The target is the Smr domain of endonuclease MutS2 from Ligilactobacillus salivarius.

Target sequence: LDLRGERYENAMVKVDRYIDAAVLAGYNSVTIIHGKGTGALRTGIINYLKQNKAVKNFEFASPNNGGNGATVVYFK

Starting antibody Fv, numbered sequentially along each chain: VH: QVQLVQSGAEVKKPGASVKVSCKASGYTFTDFQMNWMRQAPGQGLEWMGWINTGADDPTYADKFQGRVTFTLDTSISTAYMELSRLRSDDTAVYYCARHQLELQPFLGYWGQGTLVTVSS VL: DVVMTQSPLSLPVTLGQPASISCRSSQSLLREFLGYQLHWYLQKPGQSPQLLIYLASKRASGVPDRFSGSGSGTDFTLKISRVEAEDVGVYYCMQRVNLPATFGQGTKLEIK

Modelled complex:
């Protein structure tokens, strides 16, 4: 999911829907591209993931795959 | 193309265990959950649970908790379902299945089924 | 657990005639913004189940357009506009709005 250029409120709605769809579809993991910017979107996504009960853990992508501008989410 | 190929039919006595294999091909095995279902003769389908193949982390339906174990061998893209303390009412065709691609939340790829017969 | 109730359980049909199968759930199958998590499968004799309809109304790849799905909330219908011999088998509805995933009892379609 690529959220670069999205307004914060719209991006958070897209994340919630995307995560729910991925869980329902039986994915083991997904990647969210949020960018670096001011860090507001990145921080919001991280806080959302900490609270989502379907999420086992998450980490920033490798340097070749977006680095700290992208987050890999692992499901339970 | 996605294929799920299961091990052959088994005949077991009550109290024994059975282990059914499901070999996956045509996709990255660790990207998707593997689901297990069963179907008793002449009856409907029953979901047994799934395993997160990337994390080796099973989830069991409450009915089967304590008797079923899902395991993996990722080196050969194979999932296993083991059911212990078999009873005659465990006689069924056992299926592995996987969700479709592109965030479509349904079981679109099924193995051919494995008949397990439990008789004394 | 979400209980899925199908009717009829036995459906004899004359070739070329329409058929209709009902599925009712014990609770709403709507996942907000993602649609109704209700899916239909056909299990032809001696075969594994195959997906026909997903998200209540969308046909799976390769499924003929004589199959259609409709419904909302707790009431869903699968329709076959003109039954062909290859449509024989057992039809199941399935929900995945909540775990455990649950199936209807099945509807056996036969040619009379």
């Amino acid at each position: 999911l690529d959220l670069r250029g999205e307004r914060y409120e719209n991006a958070m709605v897209k994340v919630d829907r995307y995560i729910d769809a991925a869980v329902l579809a039986g994915y083991n993991s997904v990647t969210i591209i949020h960018g670096k910017g001011t860090g507001a979107l990145r921080t919001g996504i991280i806080n959302y993931l900490k609270q989502n009960k379907a999420v086992k853990n998450f980490e920033f992508a490798s340097p070749n795959n977006g680095g700290n501008g992208a987050t890999v989410v692992y499901f339970k | 193309q996605v294929q799920l190929v299961q091990s052959g039919a088994e005949v077991k006595k009550p109290g024994a265990s059975v282990k059914v294999s499901c070999k996956a091909s045509g996709y990255t095995f660790t990207d998707f959950q593997m689901n297990w279902m069963r179907q008793a003769p002449g009856q409907g389908l029953e979901w047994m649970g799934w395993i997160n193949t990337g994390a080796d982390d099973p989830t069991y339906a409450d009915k089967f908790q304590g008797r079923v174990t899902f395991t993996l061998d990722t080196s050969i893209s194979t999932a296993y379902m083991e059911l212990s303390r078999l009873r005659s009412d465990d006689t069924a065709v056992y299926y592995c299945a996987r969700h479709q691609l592109e965030l479509q939340p349904f079981l679109g790829y099924w193995g051919q089924g494995t008949l397990v017969t439990v008789s004394s | 657990d979400v209980v899925m109730t199908q009717s009829p359980l036995s459906l004899p049909v004359t070739l070329g005639q329409p058929a209709s199968i009902s599925c009712r759930s014990s609770q709403s199958l709507l996942r907000e913004f993602l649609g109704y998590q209700l899916h239909w499968y056909l299990q032809k004799p001696g075969q594994s189940p195959q997906l026909l309809i997903y998200l209540a109304s969308k046909r799976a790849s390769g499924v003929p357009d004589r199959f259609s799905g409709s419904g909302s909330g707790t009431d869903f219908t699968l329709k076959i506009s003109r039954v062909e011999a290859e449509d024989v088998g057992v039809y199941y509805c399935m929900q995945r709005v909540n775990l455990p995933a649950t199936f209807g009892q099945g509807t056996k379609l036969e040619i009379k």

Every structure and outcome described here is a computed prediction, and none has been measured.

## Design 1: heavy L103D

Predicted affinity with heavy L103D declines from the running best, at this point the starting design. Heavy L103, in CDR-H3, lies against target Y18, A21, A22, A25 and Y27, and its backbone hydrogen-bonds to Y27. The aspartate variant cannot be placed reliably on the target. The likely cost is a short, charged side chain facing methyl groups and aromatic rings, which offer little to replace the water it would shed.

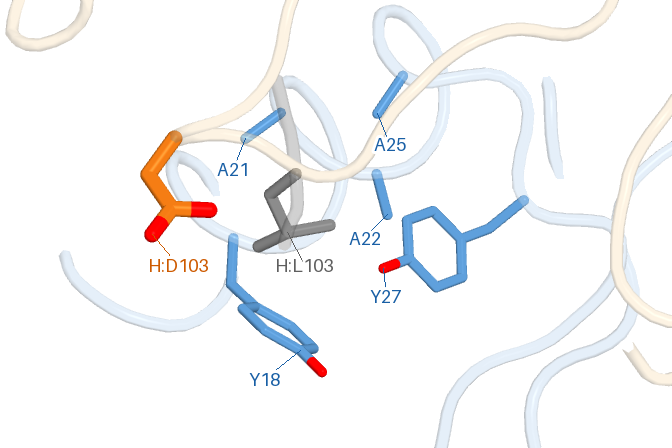
Heavy L103D is laid onto the earlier pose, with the old side chain gray, the new one orange and target Y18, A21, A22, A25 and Y27 blue. Dashes in these pictures mark polar contacts in a single prediction; the discussion ignores those that don't recur across predictions.

## Design 2: heavy L103E

Modeling suggests that heavy L103E loosens binding relative to the running best. Glutamate reaches farther than aspartate, but it too gives no dependable pose in place of leucine's fit against the target's alanines and tyrosines. Extra length apparently does not make a carboxylate acceptable on this largely nonpolar patch.

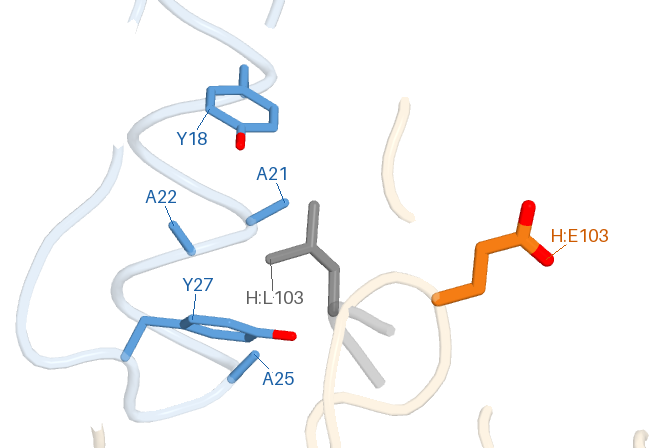
Heavy L103E is overlaid on the earlier pose beside target Y18, A21, A22, A25 and Y27.

## Design 3: heavy D57G

Think of heavy D57G as a predicted downgrade from the running best. This CDR-H2 aspartate only grazes target K56 and K76, and the glycine variant's placement is uncertain, so direct contacts explain little. The acid may attract the two lysines at a distance, or glycine may leave the loop too flexible.

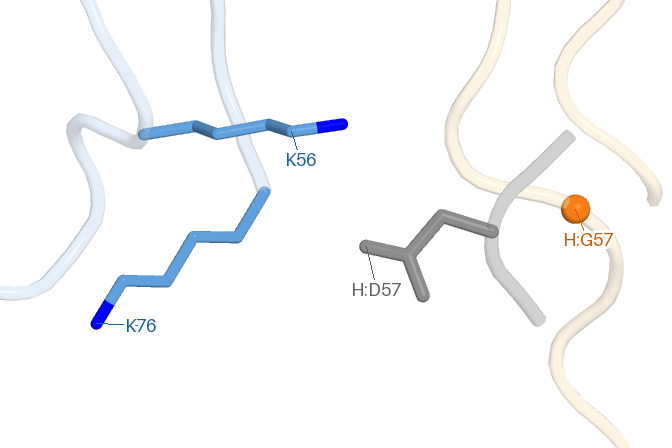
Heavy D57G is shown near target K56 and K76.

## Design 4: heavy L103A

Heavy L103A is computed to be unfavorable for binding compared with the running best. No trustworthy pose emerges, but a methyl group is unlikely to span the surface from target Y18 to Y27 as leucine does. Since alanine adds no charge, the result suggests that this position needs nonpolar bulk as well as neutrality.

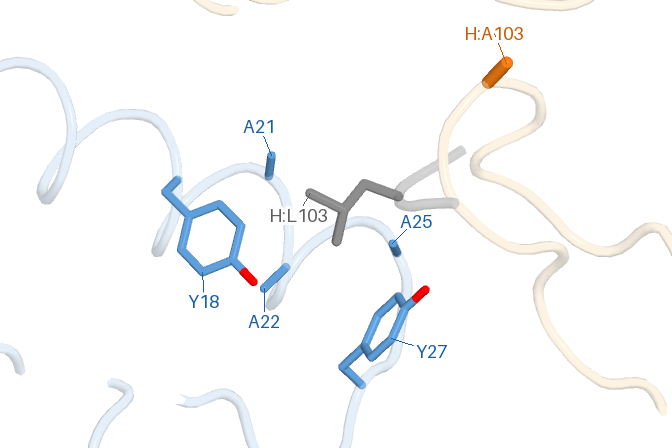
Heavy L103A is superimposed on the earlier pose with target Y18, A21, A22, A25 and Y27.

## Design 5: light Q37F

With light Q37F applied to the running best, binding is expected to be reduced. Light Q37, in CDR-L1, rests against target L24. Phenylalanine is in principle a good partner for leucine, but the modeled complex does not settle into a clear arrangement. The rigid ring may be too large for the space that glutamine occupies.

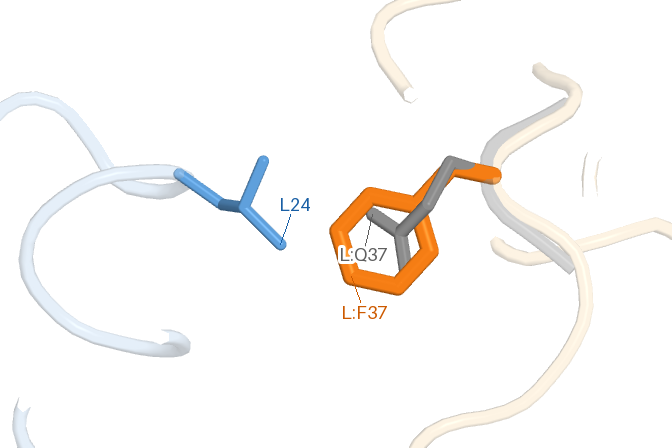
Light Q37F is laid onto the earlier pose next to target L24.

## Design 6: heavy F32L

Predicted affinity with heavy F32L improves greatly over the running best. In CDR-H1, leucine keeps the contact that phenylalanine makes with target Y27, and its backbone gains a hydrogen bond to target N28. Heavy N52 meanwhile loses its own hydrogen bond to N28. The smaller side chain plausibly lets CDR-H1 sit more comfortably along the target loop while still covering the tyrosine. This mutation is carried forward.

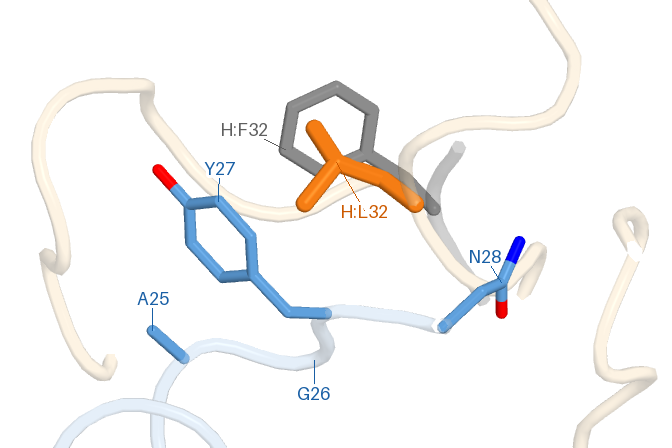
Heavy F32L is shown with target A25, G26, Y27 and N28.

## Design 7: heavy N52K

Modeling suggests that heavy N52K loosens binding sharply versus the running best, which now includes heavy F32L. The CDR-H2 asparagine sits against target N28 and hydrogen-bonds to the backbone of target F75. With lysine, the binding geometry is unresolved. Its length probably prevents the same close polar fit, and its charge may be unwelcome near target K76.

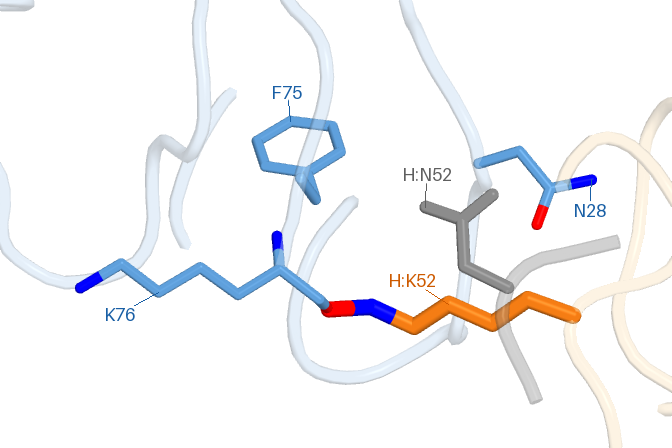
Heavy N52K appears beside target N28, F75 and K76.

## Design 8: light L34I

Light L34I amounts to a downgrade in predicted binding from the running best. At this CDR-L1 position, leucine and isoleucine both touch D20 and A21 on the target helix, so the contacts do not explain the difference. Branching closer to the backbone may subtly alter the packing or the shape of the loop.

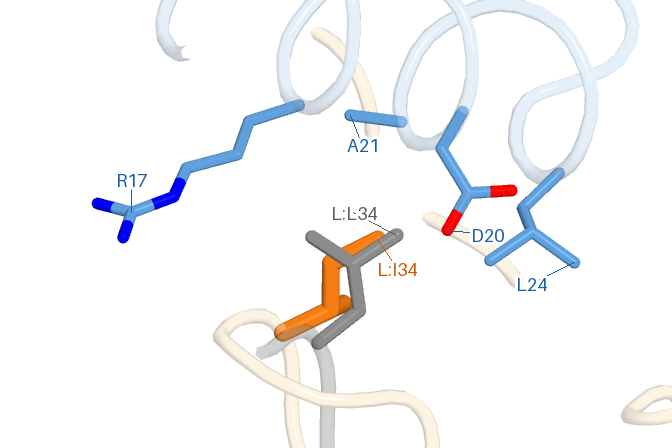
Light L34I is shown with target R17, D20, A21 and L24.

## Design 9: heavy L32H

Heavy L32H is predicted to be strongly unfavorable for binding relative to the running best. Leucine provides packing against target Y27 and a backbone hydrogen bond to target N28, whereas histidine leaves the pose in doubt. Both phenylalanine and histidine rank below leucine here, which suggests that an aliphatic side chain fits better than a flat ring. Histidine's polarity may add to the cost.

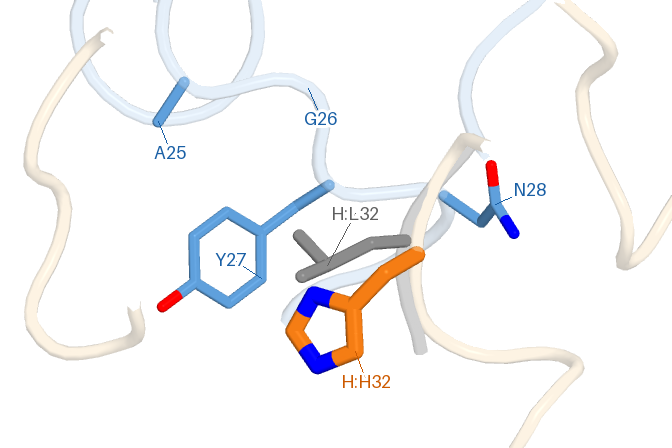
Heavy L32H is drawn alongside target A25, G26, Y27 and N28.

## Design 10: heavy L103A on the F32L background

With heavy L103A applied to the current running best, predicted binding is greatly reduced. Leucine here contacts target Y18, A22, A25 and Y27 and hydrogen-bonds to Y27 through its backbone. Alanine holds no consistent contact with the target, and heavy H99 also loses its hydrogen bond to the backbone of target L24. Heavy L103 therefore seems to anchor the surrounding CDR-H3 loop, a role that the improved CDR-H1 cannot take over.

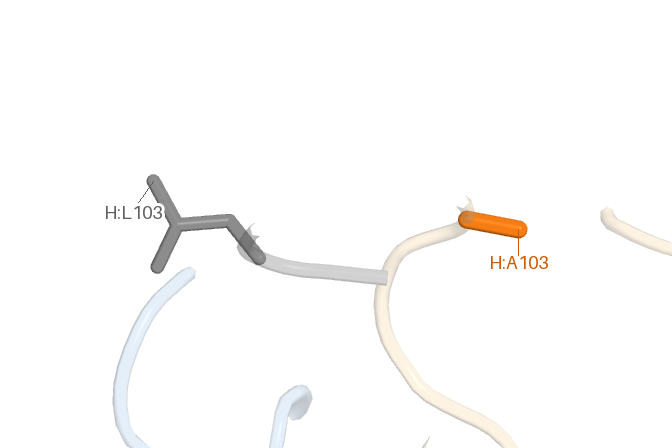
Heavy L103A is shown with the old binder laid onto the new pose, and no target residue is near enough to draw.

## Design 11: light F33D

Predicted affinity with light F33D falls far below that of the running best. The CDR-L1 phenylalanine lies against target R17. Aspartate still touches that arginine and adds a hydrogen bond from its backbone, but no salt bridge appears. A broad aromatic face is probably worth more against this arginine than a small acid that is costly to strip of water.

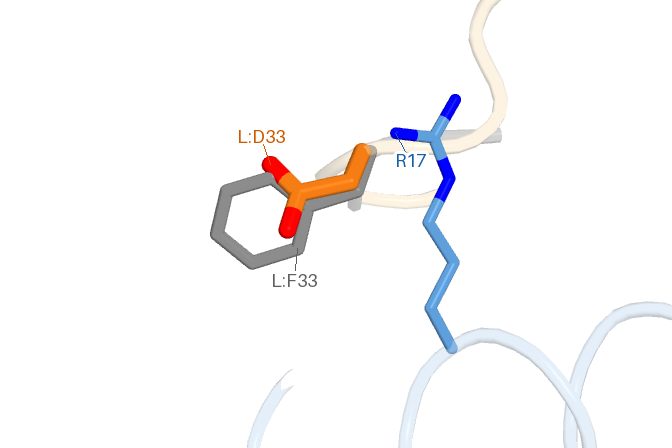
Light F33D is shown against target R17.

## Design 12: light R31F

Modeling suggests that light R31F makes binding much looser than in the running best. This CDR-L1 arginine forms a salt bridge with target D20 and presses against both D20 and L24. The phenylalanine variant has no reliable placement. A ring could supply nonpolar contact but cannot pair with the acid, so the missing charge is a likely cause.

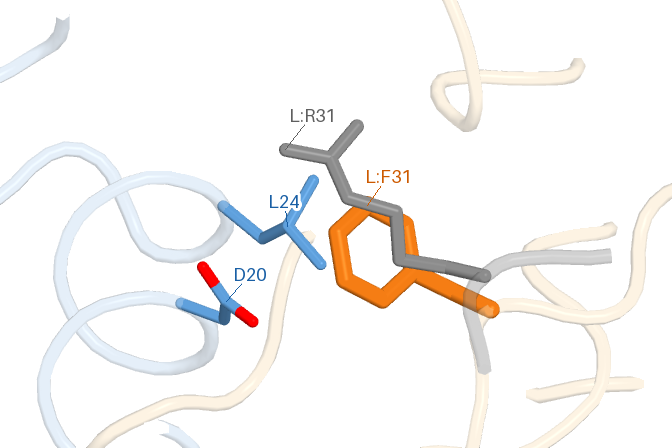
Light R31F appears with target D20 and L24.

## Design 13: heavy G54L

Think of heavy G54L as a predicted upgrade over the running best. Glycine at this CDR-H2 position scarcely reaches target N28, while leucine rests on both N28 and Y74, a residue in a target strand. A hydrogen bond from the heavy Q33 backbone to N28 is lost, but the added packing apparently outweighs it. Heavy G54L is carried forward with heavy F32L.

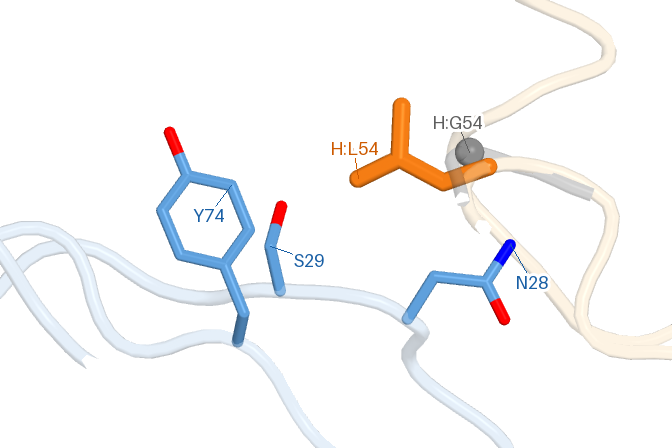
Heavy G54L is shown beside target N28, S29 and Y74.

## Design 14: light R96K

Light R96K is roughly neutral for predicted binding compared with the running best. The CDR-L3 arginine leans on target L24, which lysine only brushes. Elsewhere, hydrogen bonds form between the heavy Q33 backbone and target N28 and between heavy N52 and the target K76 backbone, and heavy L103 gains contact with target A25. Heavy H99 loses its bond to the target L24 backbone. These changes may offset one another, and the mutation is not kept.

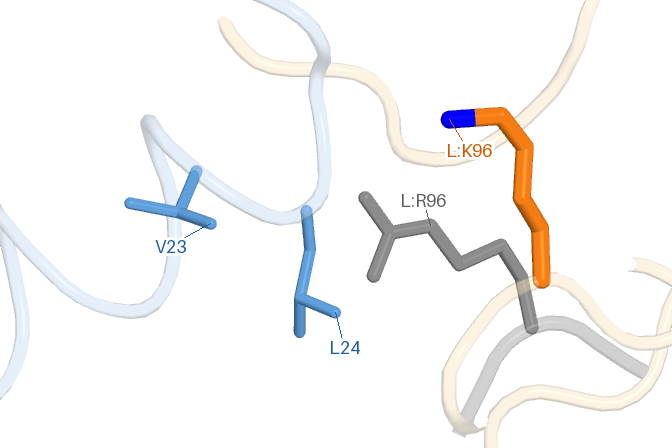
Light R96K is drawn near target V23 and L24.

## Design 15: heavy L101G

With heavy L101G applied to the running best, binding is expected to be enhanced. Neither residue makes more than glancing contact with target Y27, but nearby heavy L103 gains packing against target A21. The benefit is probably indirect: removing a side chain and freeing the backbone may let CDR-H3 seat heavy L103 better on the helix. This mutation joins the running best.

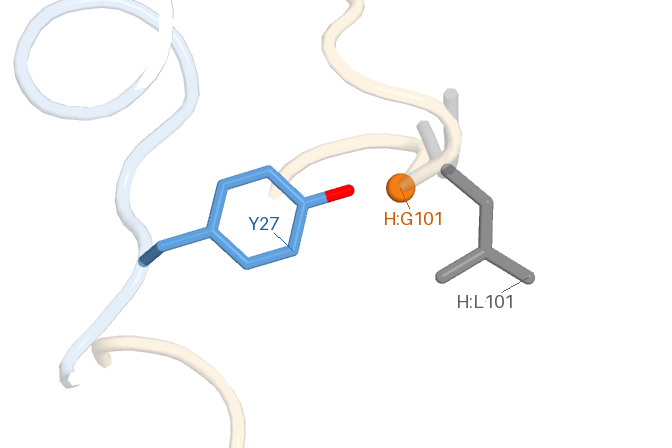
Heavy L101G is shown near target Y27.

## Design 16: heavy P105T

Predicted affinity with heavy P105T declines from the running best. Both proline and threonine contact target L24 from CDR-H3. Light R96 gains a hydrogen bond to the L24 backbone, but heavy H99 loses its own, and light R31 no longer packs against target D20. Proline's rigidity may hold the loop in a shape that supports those neighboring contacts.

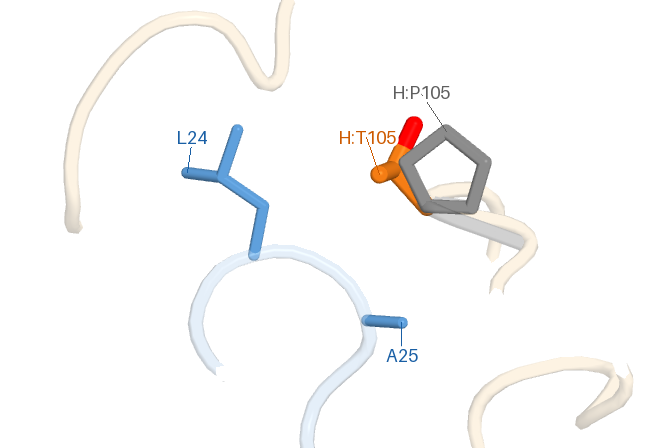
Heavy P105T appears beside target L24 and A25.

## The best design and what the target favors

The best design of the series is design 15, heavy F32L/G54L/L101G with the light chain unchanged. It is predicted to bind far better than the start, and its interface is modeled with confidence.

Final sequence: VH: QVQLVQSGAEVKKPGASVKVSCKASGYTFTDLQMNWMRQAPGQGLEWMGWINTLADDPTYADKFQGRVTFTLDTSISTAYMELSRLRSDDTAVYYCARHQGELQPFLGYWGQGTLVTVSS VL: DVVMTQSPLSLPVTLGQPASISCRSSQSLLREFLGYQLHWYLQKPGQSPQLLIYLASKRASGVPDRFSGSGSGTDFTLKISRVEAEDVGVYYCMQRVNLPATFGQGTKLEIK

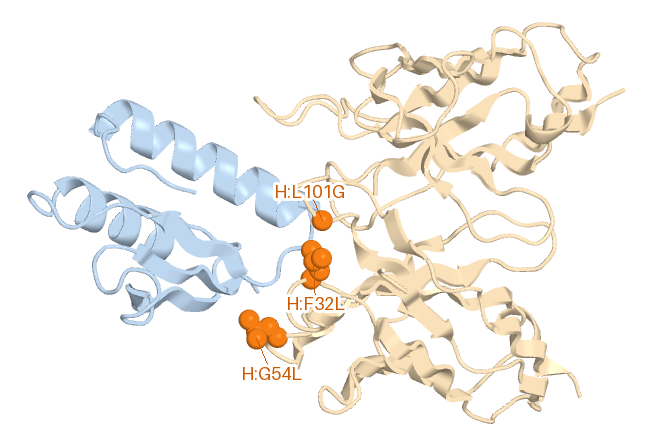
The whole final complex is shown with the target pale blue, the binder pale orange and the side chains that differ from the start as orange spheres.

The predictions favor a substantial nonpolar side chain on the patch formed by target Y18, A21, A22 and Y27. Heavy L103 supplies it, and acids or alanine there should be avoided. Around it, glycine at heavy 101 and proline at heavy 105 are preferred, probably for the loop shape they allow.

Along target G26 to N28, the favored interface relies on backbone hydrogen bonds from heavy T30 through Q33, with heavy T53 also bonding to N28. Leucine is preferred over a ring at heavy 32, and compact, polar asparagine over lysine at heavy 52. Leucine at heavy 54 extends the packing to target Y74.

On the target helix, the predictions favor positively charged light R31 at D20, aromatic light F33 at R17, leucine over isoleucine at light 34, and glutamine over phenylalanine at light 37. Light 96 accepts arginine or lysine, while heavy D57 is worth keeping despite its slight contact. Trading close packing for an apparent charge match or an extra hydrogen bond is best avoided.